Scientist: Which surface of the target does this nanobody cover? The target is a DUF4115 domain-containing protein from Chromobacteriaceae, possibly just one domain of it.

Target: MADAASGHIQLNAQQAAWISVIDATGKKLQYGTLEAGSSKELTGTPPFQLKIGNAAQVQLSFNGQPVALTDKIRGTTAKIELK

Starting nanobody: QVQLVESGGGLVQAGDSLRLSCAASGRTDSIYAEAWFRQAPGKEREFVAAILWSTGITYYADSVRGRFTISKDNAKNTVNLRMNSLKSEDTAIYYCAAKTLSSDFNGFKDAYYDYWGQGTQVTVSS

The two are predicted to dock like this:
Amino acid sequence: MADAASGHIQLNAQQAAWISVIDATGKKLQYGTLEAGSSKELTGTPPFQLKIGNAAQVQLSFNGQPVALTDKIRGTTAKIELK
Amino acid sequence: QVQLVESGGGLVQAGDSLRLSCAASGRTDSIYAEAWFRQAPGKEREFVAAILWSTGITYYADSVRGRFTISKDNAKNTVNLRMNSLKSEDTAIYYCAAKTLSSDFNGFKDAYYDYWGQGTQVTVSS
């Protein structure tokens, strides 16, 4: 029951990247810059709203599955919803 | 406990390729990430490359990007560093390192790695 309501996000930054991750309850699970080399894991309530700066340098996984960002990039930033 | 043993170092000429291997033993199911660091005489130890075991995501220092490739052989519990287009500046002792604590971390920083090998010498003659 609780596991069905949770989502798991992994972020890996190759270069410094400003990242915002907000879950369905409005919690800011990530809000700020990840340094180059960072690996971060987040858990919260889907859907998630993500804004990823420097997105070409960030890898994103949701519930263990890679999420492509390349077609979501406008300028250098990607915006994506995970649900 | 995890033990790491490096192999594959040696003397080569500039432009050559070399393949380093890091064999892990012990509690290898606990390894979260592995990396290669190097230290030249009179210099601080520096990051070379890292790989996360679960995702296969890799990181490279700018000085080696495009020339070196880190990869993992799950069947052999071995992480390899293929080094192409070697330069005299690549001369160093190369160390394998492993992180076993799952947590947020920075893969470039040696402070996050719990276990270290003894090192293997790579010498690139000009």
């Amino acid at each position: 029951m609780a596991d069905a309501a949770s989502g798991h996000i992994q972020l890996n930054a190759q270069q410094a990247a400003w990242i915002s991750v907000i879950d369905a309850t409005g919690k800011k699970l990530q809000y700020g810059t990840l340094e180059a080399g960072s690996s971060k894991e987040l858990t919260g309530t889907p859907p998630f709203q993500l804004k990823i700066g420097n997105a070409a340098q960030v890898q994103l996984s949701f519930n263990g599955q890679p999420v492509a960002l390349t077609d979501k990039i406008r300028g250098t930033t990607a915006k994506i919803e995970l649900k | 406990q995890v033990q790491l043993v490096e192999s594959g170092g040696g003397l080569v000429q500039a432009g050559d390729s070399l393949r380093l291997s890091c064999a892990a033993s012990g509690r290898t199911d606990s390894i979260y990430a592995e990396a290669w660091f190097r230290q030249a005489p009179g210099k601080e130890r520096e990051f070379v490359a890292a790989i996360l075991w679960s995702t296969g995501i890799t990181y490279y220092a700018d000085s080696v990007r495009g020339r070196f490739t880190i990869s993992k052989d799950n069947a052999k519990n071995t992480v390899n560093l293929r080094m192409n287009s070697l330069k005299s500046e690549d001369t160093a002792i190369y160390y394998c390192a492993a992180k076993t604590l799952s947590s947020d971390f920075n893969g470039f920083k040696d402070a996050y790695y719990d276990y270290w090998g003894q090192g293997t010498q790579v010498t690139v003659s000009s």

Colleague: It covers the target's loop and strand from Glu35 to Glu41, plus neighboring Gln10, Asn12, Gln14 and Gln59. The patch is polar, with backbone available for hydrogen bonding. Numbering is sequential along each chain, not by an antibody scheme. All structures and outcomes here are computed predictions, not laboratory measurements.

Scientist: What happens with Tyr59His/Phe105Met in the nanobody?

Colleague: Computed binding goes down sharply. In CDR2, Tyr59 hydrogen-bonds to the target's Asn12 and Ser38 backbone and lies against its Gln14 and Gly37. In CDR3, Phe105 rests on target Ser39 and pairs with its backbone. The variant has no reliable placement. Lost aromatic packing may be why, but neither substitution can be blamed individually.

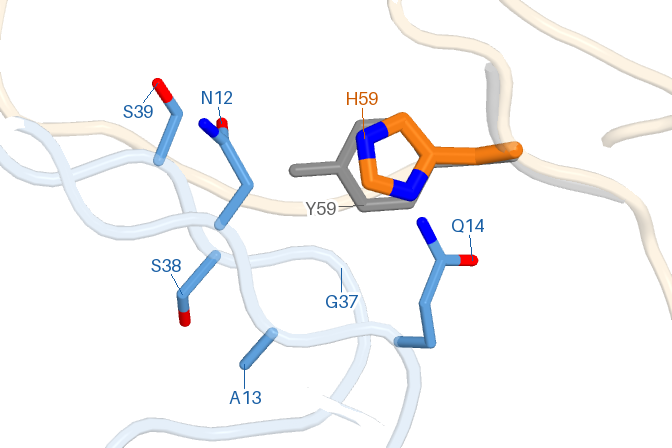
Tyr59His is laid onto the earlier pose, with the old side chain gray, the new one orange and target residues, including Asn12, Gln14, Gly37 and Ser38, blue. Each close-up shows one of several predicted models, with close polar atoms joined by dashes; a bond that most other predictions lack is treated as absent in the text.

Scientist: And Phe108His, in CDR3?

Colleague: The predicted effect is neutral, so the starting design remains the current lead. Histidine covers target Ala36 and Gly37 as phenylalanine does, suggesting that a more polar ring fits this loop too.

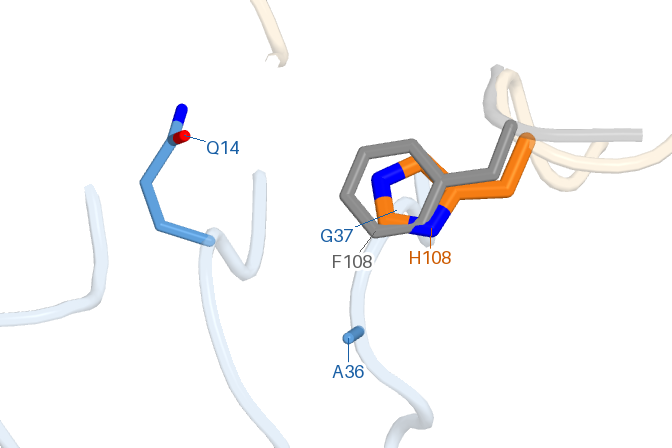
Phe108His is shown beside target Gln14, Ala36 and Gly37.

Scientist: How does Tyr32Ile/Thr58Gly fare?

Colleague: It is expected to hurt. Tyr32 in CDR1 hydrogen-bonds to target Glu41, and the backbone of Thr58 in CDR2 to target Gln14. The new arrangement is uncertain. Isoleucine lacks the hydroxyl and glycine may loosen the backbone, so either could contribute.

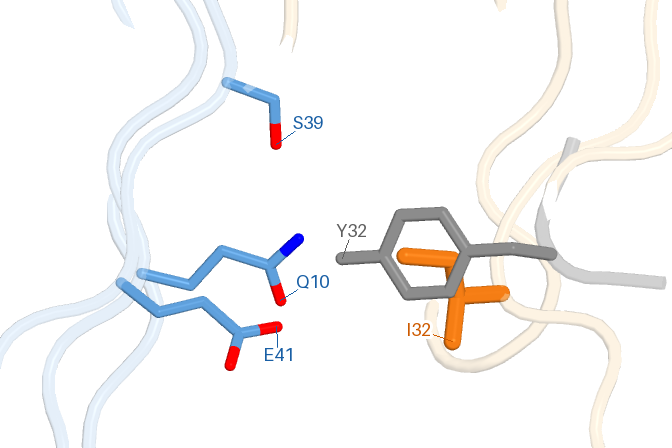
Tyr32Ile appears with target Gln10, Ser39 and Glu41.

Scientist: What about Leu52Asn, in CDR2?

Colleague: That is computed to be strongly unfavorable. Leu52 only grazes target Gln10, Asn12 and Ser39, yet with asparagine no dependable complex emerges. Such light contacts don't explain the size of the loss.

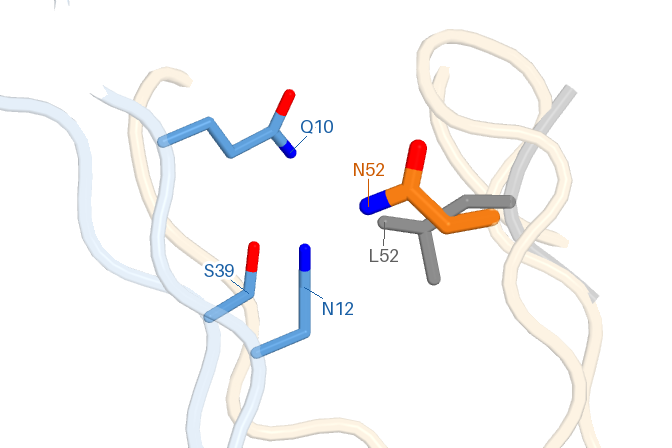
Leu52Asn is overlaid on the earlier pose near target Gln10, Asn12 and Ser39.

Scientist: What does Phe105Ala do?

Colleague: The predicted effect is strongly negative. Alanine could in principle keep the backbone hydrogen bond with target Ser39, but the variant cannot be placed with confidence. The ring probably matters, either by covering that serine or by supporting CDR3.

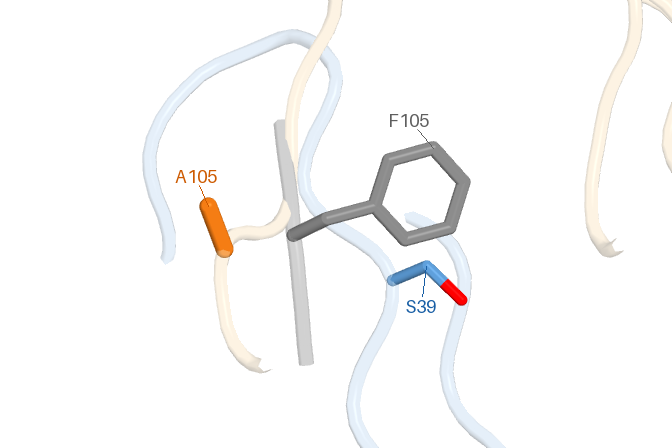
Phe105Ala is laid onto the earlier pose beside target Ser39.

Scientist: And its CDR3 neighbor, with Asp104Leu?

Colleague: Computed binding goes down. Asp104 lies against target Lys40, forms a salt bridge with it and hydrogen-bonds to the backbone of target Glu41. Leucine's placement is uncertain, but its side chain offers neither charge nor hydrogen bonding, a plausible reason for the loss.

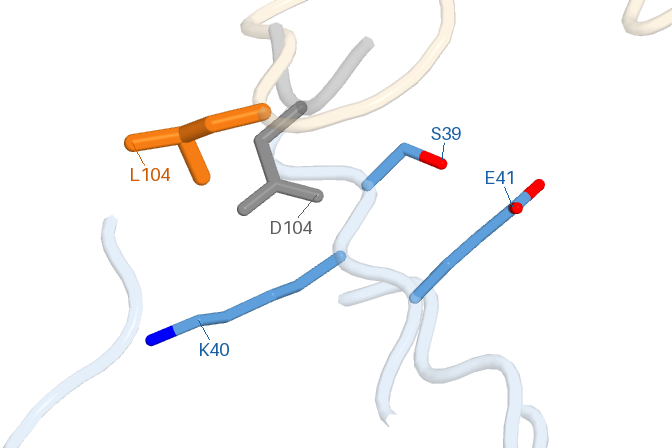
Asp104Leu is shown with target Ser39, Lys40 and Glu41.

Scientist: Suppose the variant is Asp104Leu/Phe108Asn.

Colleague: That is expected to hurt badly, and it yields no trustworthy pose. Besides the carboxylate, it removes the ring over target Ala36 and Gly37. Since it fares worse than Asp104Leu alone, asparagine seems to add a cost.

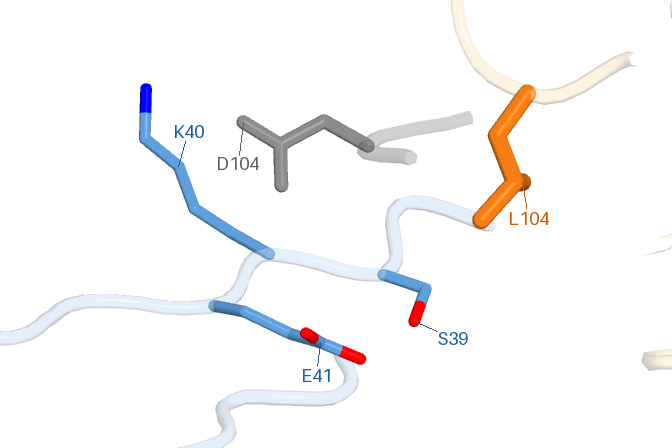
Asp104Leu from this pair is overlaid on the earlier pose by target Ser39, Lys40 and Glu41.

Scientist: How about Leu52Phe?

Colleague: Computed binding drops steeply, and leucine's glancing contacts give way to an unresolved interface. With polar and bulkier replacements both unfavorable, I infer that leucine's size and hydrophobicity help position the nanobody's loops.

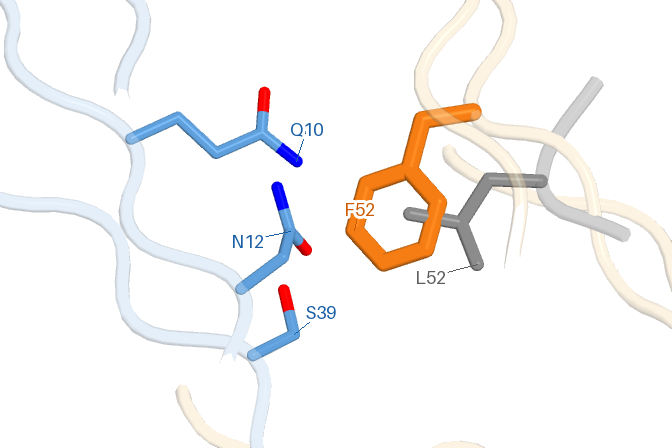
Leu52Phe appears near target Gln10, Asn12 and Ser39.

Scientist: What comes of Gly107Ala, in CDR3?

Colleague: Computed binding goes up, and this becomes the current lead. Alanine keeps glycine's backbone-to-backbone hydrogen bond with target Gly37. No new contact explains the gain, though the methyl group may restrict the loop to a suitable shape.

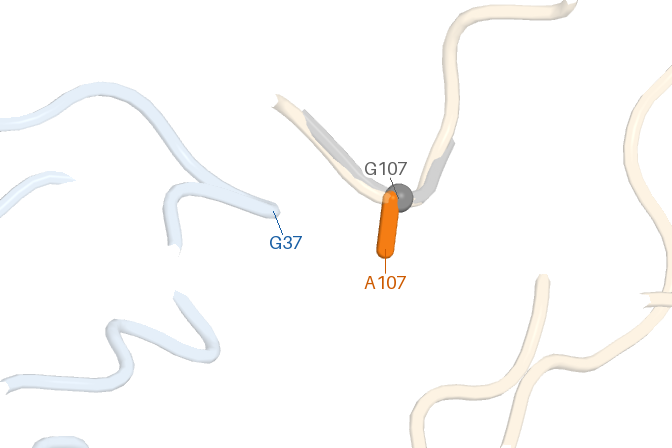
Gly107Ala is shown beside target Gly37.

Scientist: With Ala107 in place, what does Phe105Ala do?

Colleague: It is again computed to be highly unfavorable. The ring that covers target Ser39 is gone, and the docking becomes unreliable. Ala107 evidently doesn't compensate.

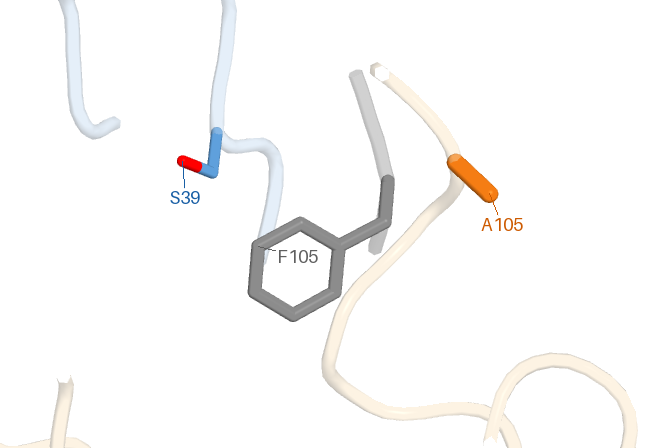
Phe105Ala is superimposed on the earlier pose next to target Ser39.

Scientist: And Ile57Leu/Phe108Val?

Colleague: The predicted effect is large and negative. Ile57 in CDR2 nestles against target Asn12 and Gln59, while Phe108 covers target Ala36 and Gly37. The variant has no convincing pose. Altered branching or the missing ring could spoil the fit, but their effects can't be separated.

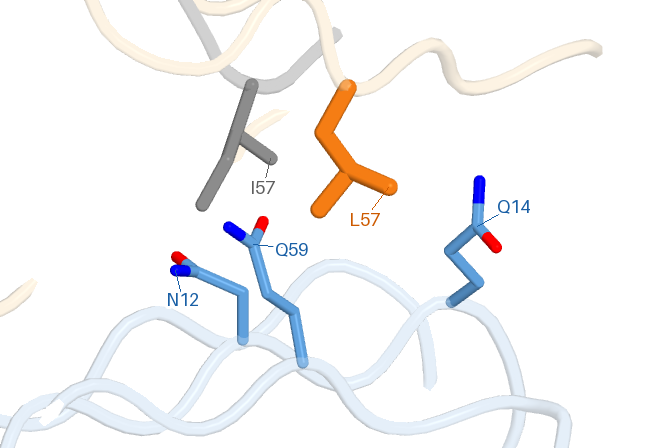
Ile57Leu appears with target Asn12, Gln14 and Gln59.

Scientist: What about Ser102Gly, in CDR3?

Colleague: It is expected to hurt considerably. Ser102 just brushes target Glu41, and glycine makes no lasting contact. Elsewhere, the nanobody's Asp104 loses its packing against target Lys40 and its hydrogen bond to the Glu41 backbone, while the nanobody's Tyr32 gains packing and a hydrogen bond with target Ser39. Serine may steady the loop that presents Asp104.

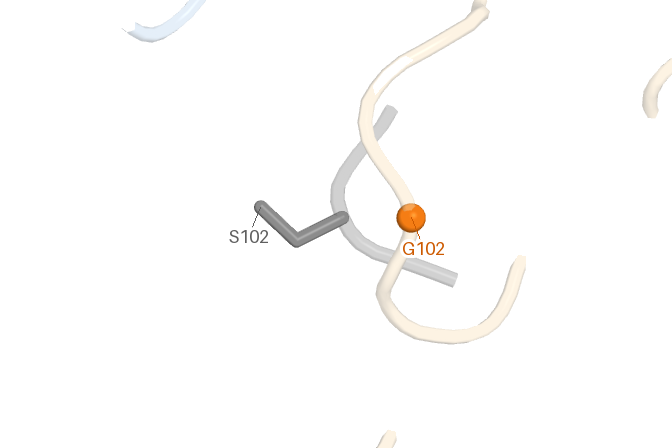
Ser102Gly is shown with the old binder laid onto the new pose and no target residue close enough to draw.

Scientist: How does Thr58Lys/Phe108Ile compare with the current lead?

Colleague: It is computed to be unfavorable. Lys58 preserves the backbone hydrogen bond to target Gln14. Ile108 still touches target Gly37 but no longer Ala36. A branched side chain may cover that loop less well than a flat ring, though the lysine could also contribute.

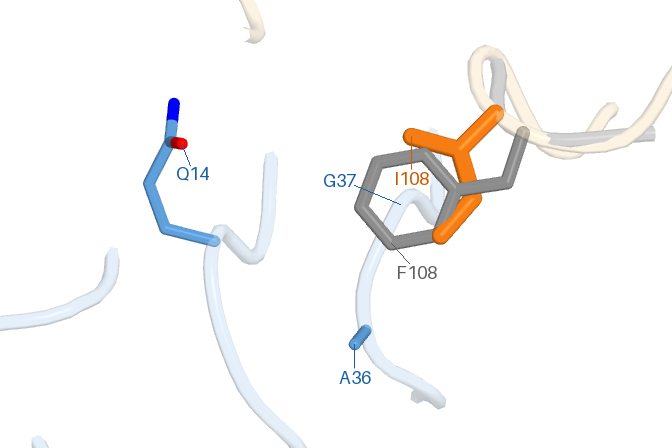
Phe108Ile is shown near target Gln14, Ala36 and Gly37.

Scientist: And Thr55Asn/Phe108His?

Colleague: The predicted effect is positive, and both join Ala107 in the current lead. In CDR2, Thr55 skims target Gln10, whereas Asn55 skims target Asn12. His108 retains the packing against target Ala36 and Gly37. Histidine alone is neutral in the starting design, which hints at a role for Asn55, but neither substitution is isolated in this background, and the contacts offer no clear explanation.

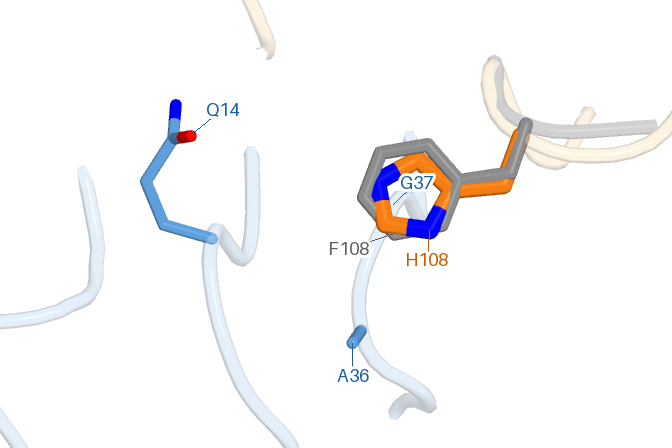
Phe108His from this pair appears beside target Gln14, Ala36 and Gly37.

Scientist: What does Ala111Tyr do, further along CDR3?

Colleague: Computed binding is essentially unchanged, and the substitution isn't carried forward. Neither residue touches the target consistently. The salt bridge from the nanobody's Lys109 to target Glu35 disappears, so it may contribute little here.

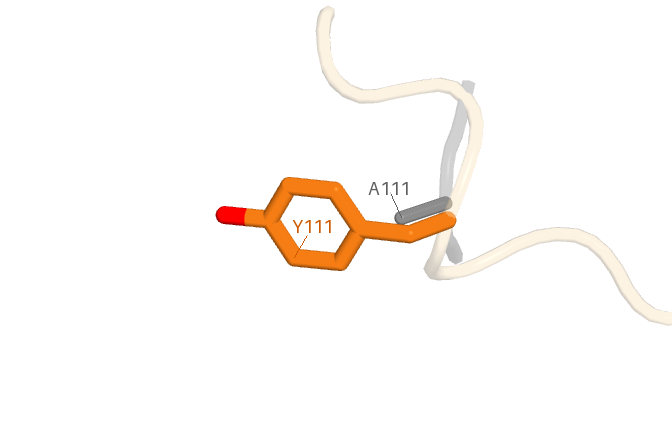
Ala111Tyr is shown with no target residue near enough to draw.

Scientist: What about Asp104Leu/Asn106Gly?

Colleague: Computed binding goes far down. In the current lead, Asp104 lies against target Lys40 and hydrogen-bonds to the Glu41 backbone. Asn106, also in CDR3, hydrogen-bonds to the backbone of target Ala36 and touches its Gly37. The variant has no reliable placement. Losing these polar side chains probably weakens the hold on the target's backbone, and glycine may also loosen the loop.

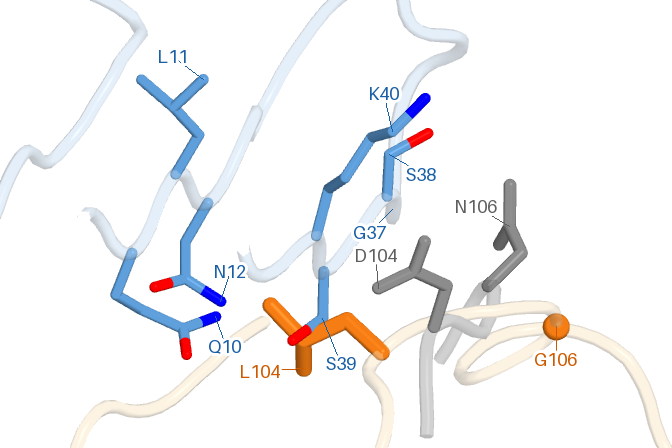
Asp104Leu/Asn106Gly is laid onto the earlier pose near target residues including Gly37, Ser38, Ser39 and Lys40.

Scientist: Which design comes out best overall?

Colleague: The one carrying Thr55Asn/Gly107Ala/Phe108His. Its predicted binding is far better than the start's, with moderate confidence in the modelled interface. Most original contacts persist, although the nanobody's Asp104 no longer forms a salt bridge with target Lys40, nor its Asn106 a hydrogen bond with target Glu35.

Final nanobody: QVQLVESGGGLVQAGDSLRLSCAASGRTDSIYAEAWFRQAPGKEREFVAAILWSNGITYYADSVRGRFTISKDNAKNTVNLRMNSLKSEDTAIYYCAAKTLSSDFNAHKDAYYDYWGQGTQVTVSS

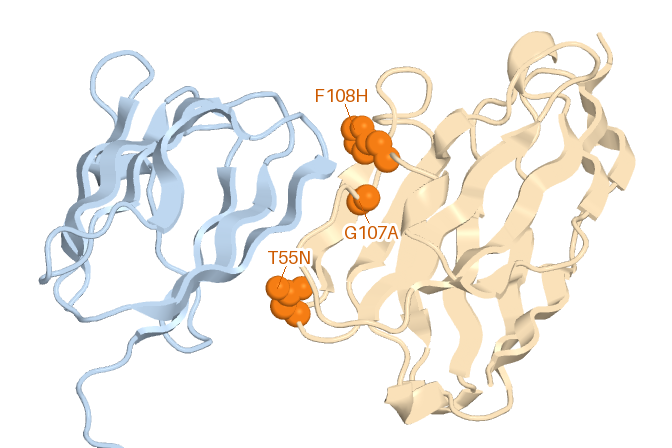
The whole final complex shows the target in pale blue, the binder in pale orange and the side chains that differ from the start as orange spheres.

Scientist: So what does this target want from a binder?

Colleague: The predictions favor a CDR3 that follows the target's backbone from Ala36 to Glu41. On the nanobody, that means aspartate at 104 for hydrogen bonding, probably asparagine at 106 likewise, phenylalanine at 105, alanine over glycine at 107, and a flat ring, histidine or phenylalanine, at 108. In CDR2 they favor Leu52, along with Asn55, Ile57 and Tyr59 around target Asn12, while Tyr32 in CDR1 reaches target Glu41. The evidence for nanobody positions 32, 55, 57, 59 and 106 comes only from paired substitutions.

The predictions argue against removing the rings at nanobody positions 105 and 108, putting leucine at 104, or swapping Leu52 for something polar or bulkier. They also disfavor glycine at 102, so even a residue that scarcely meets the target may be needed to hold its neighbors in place.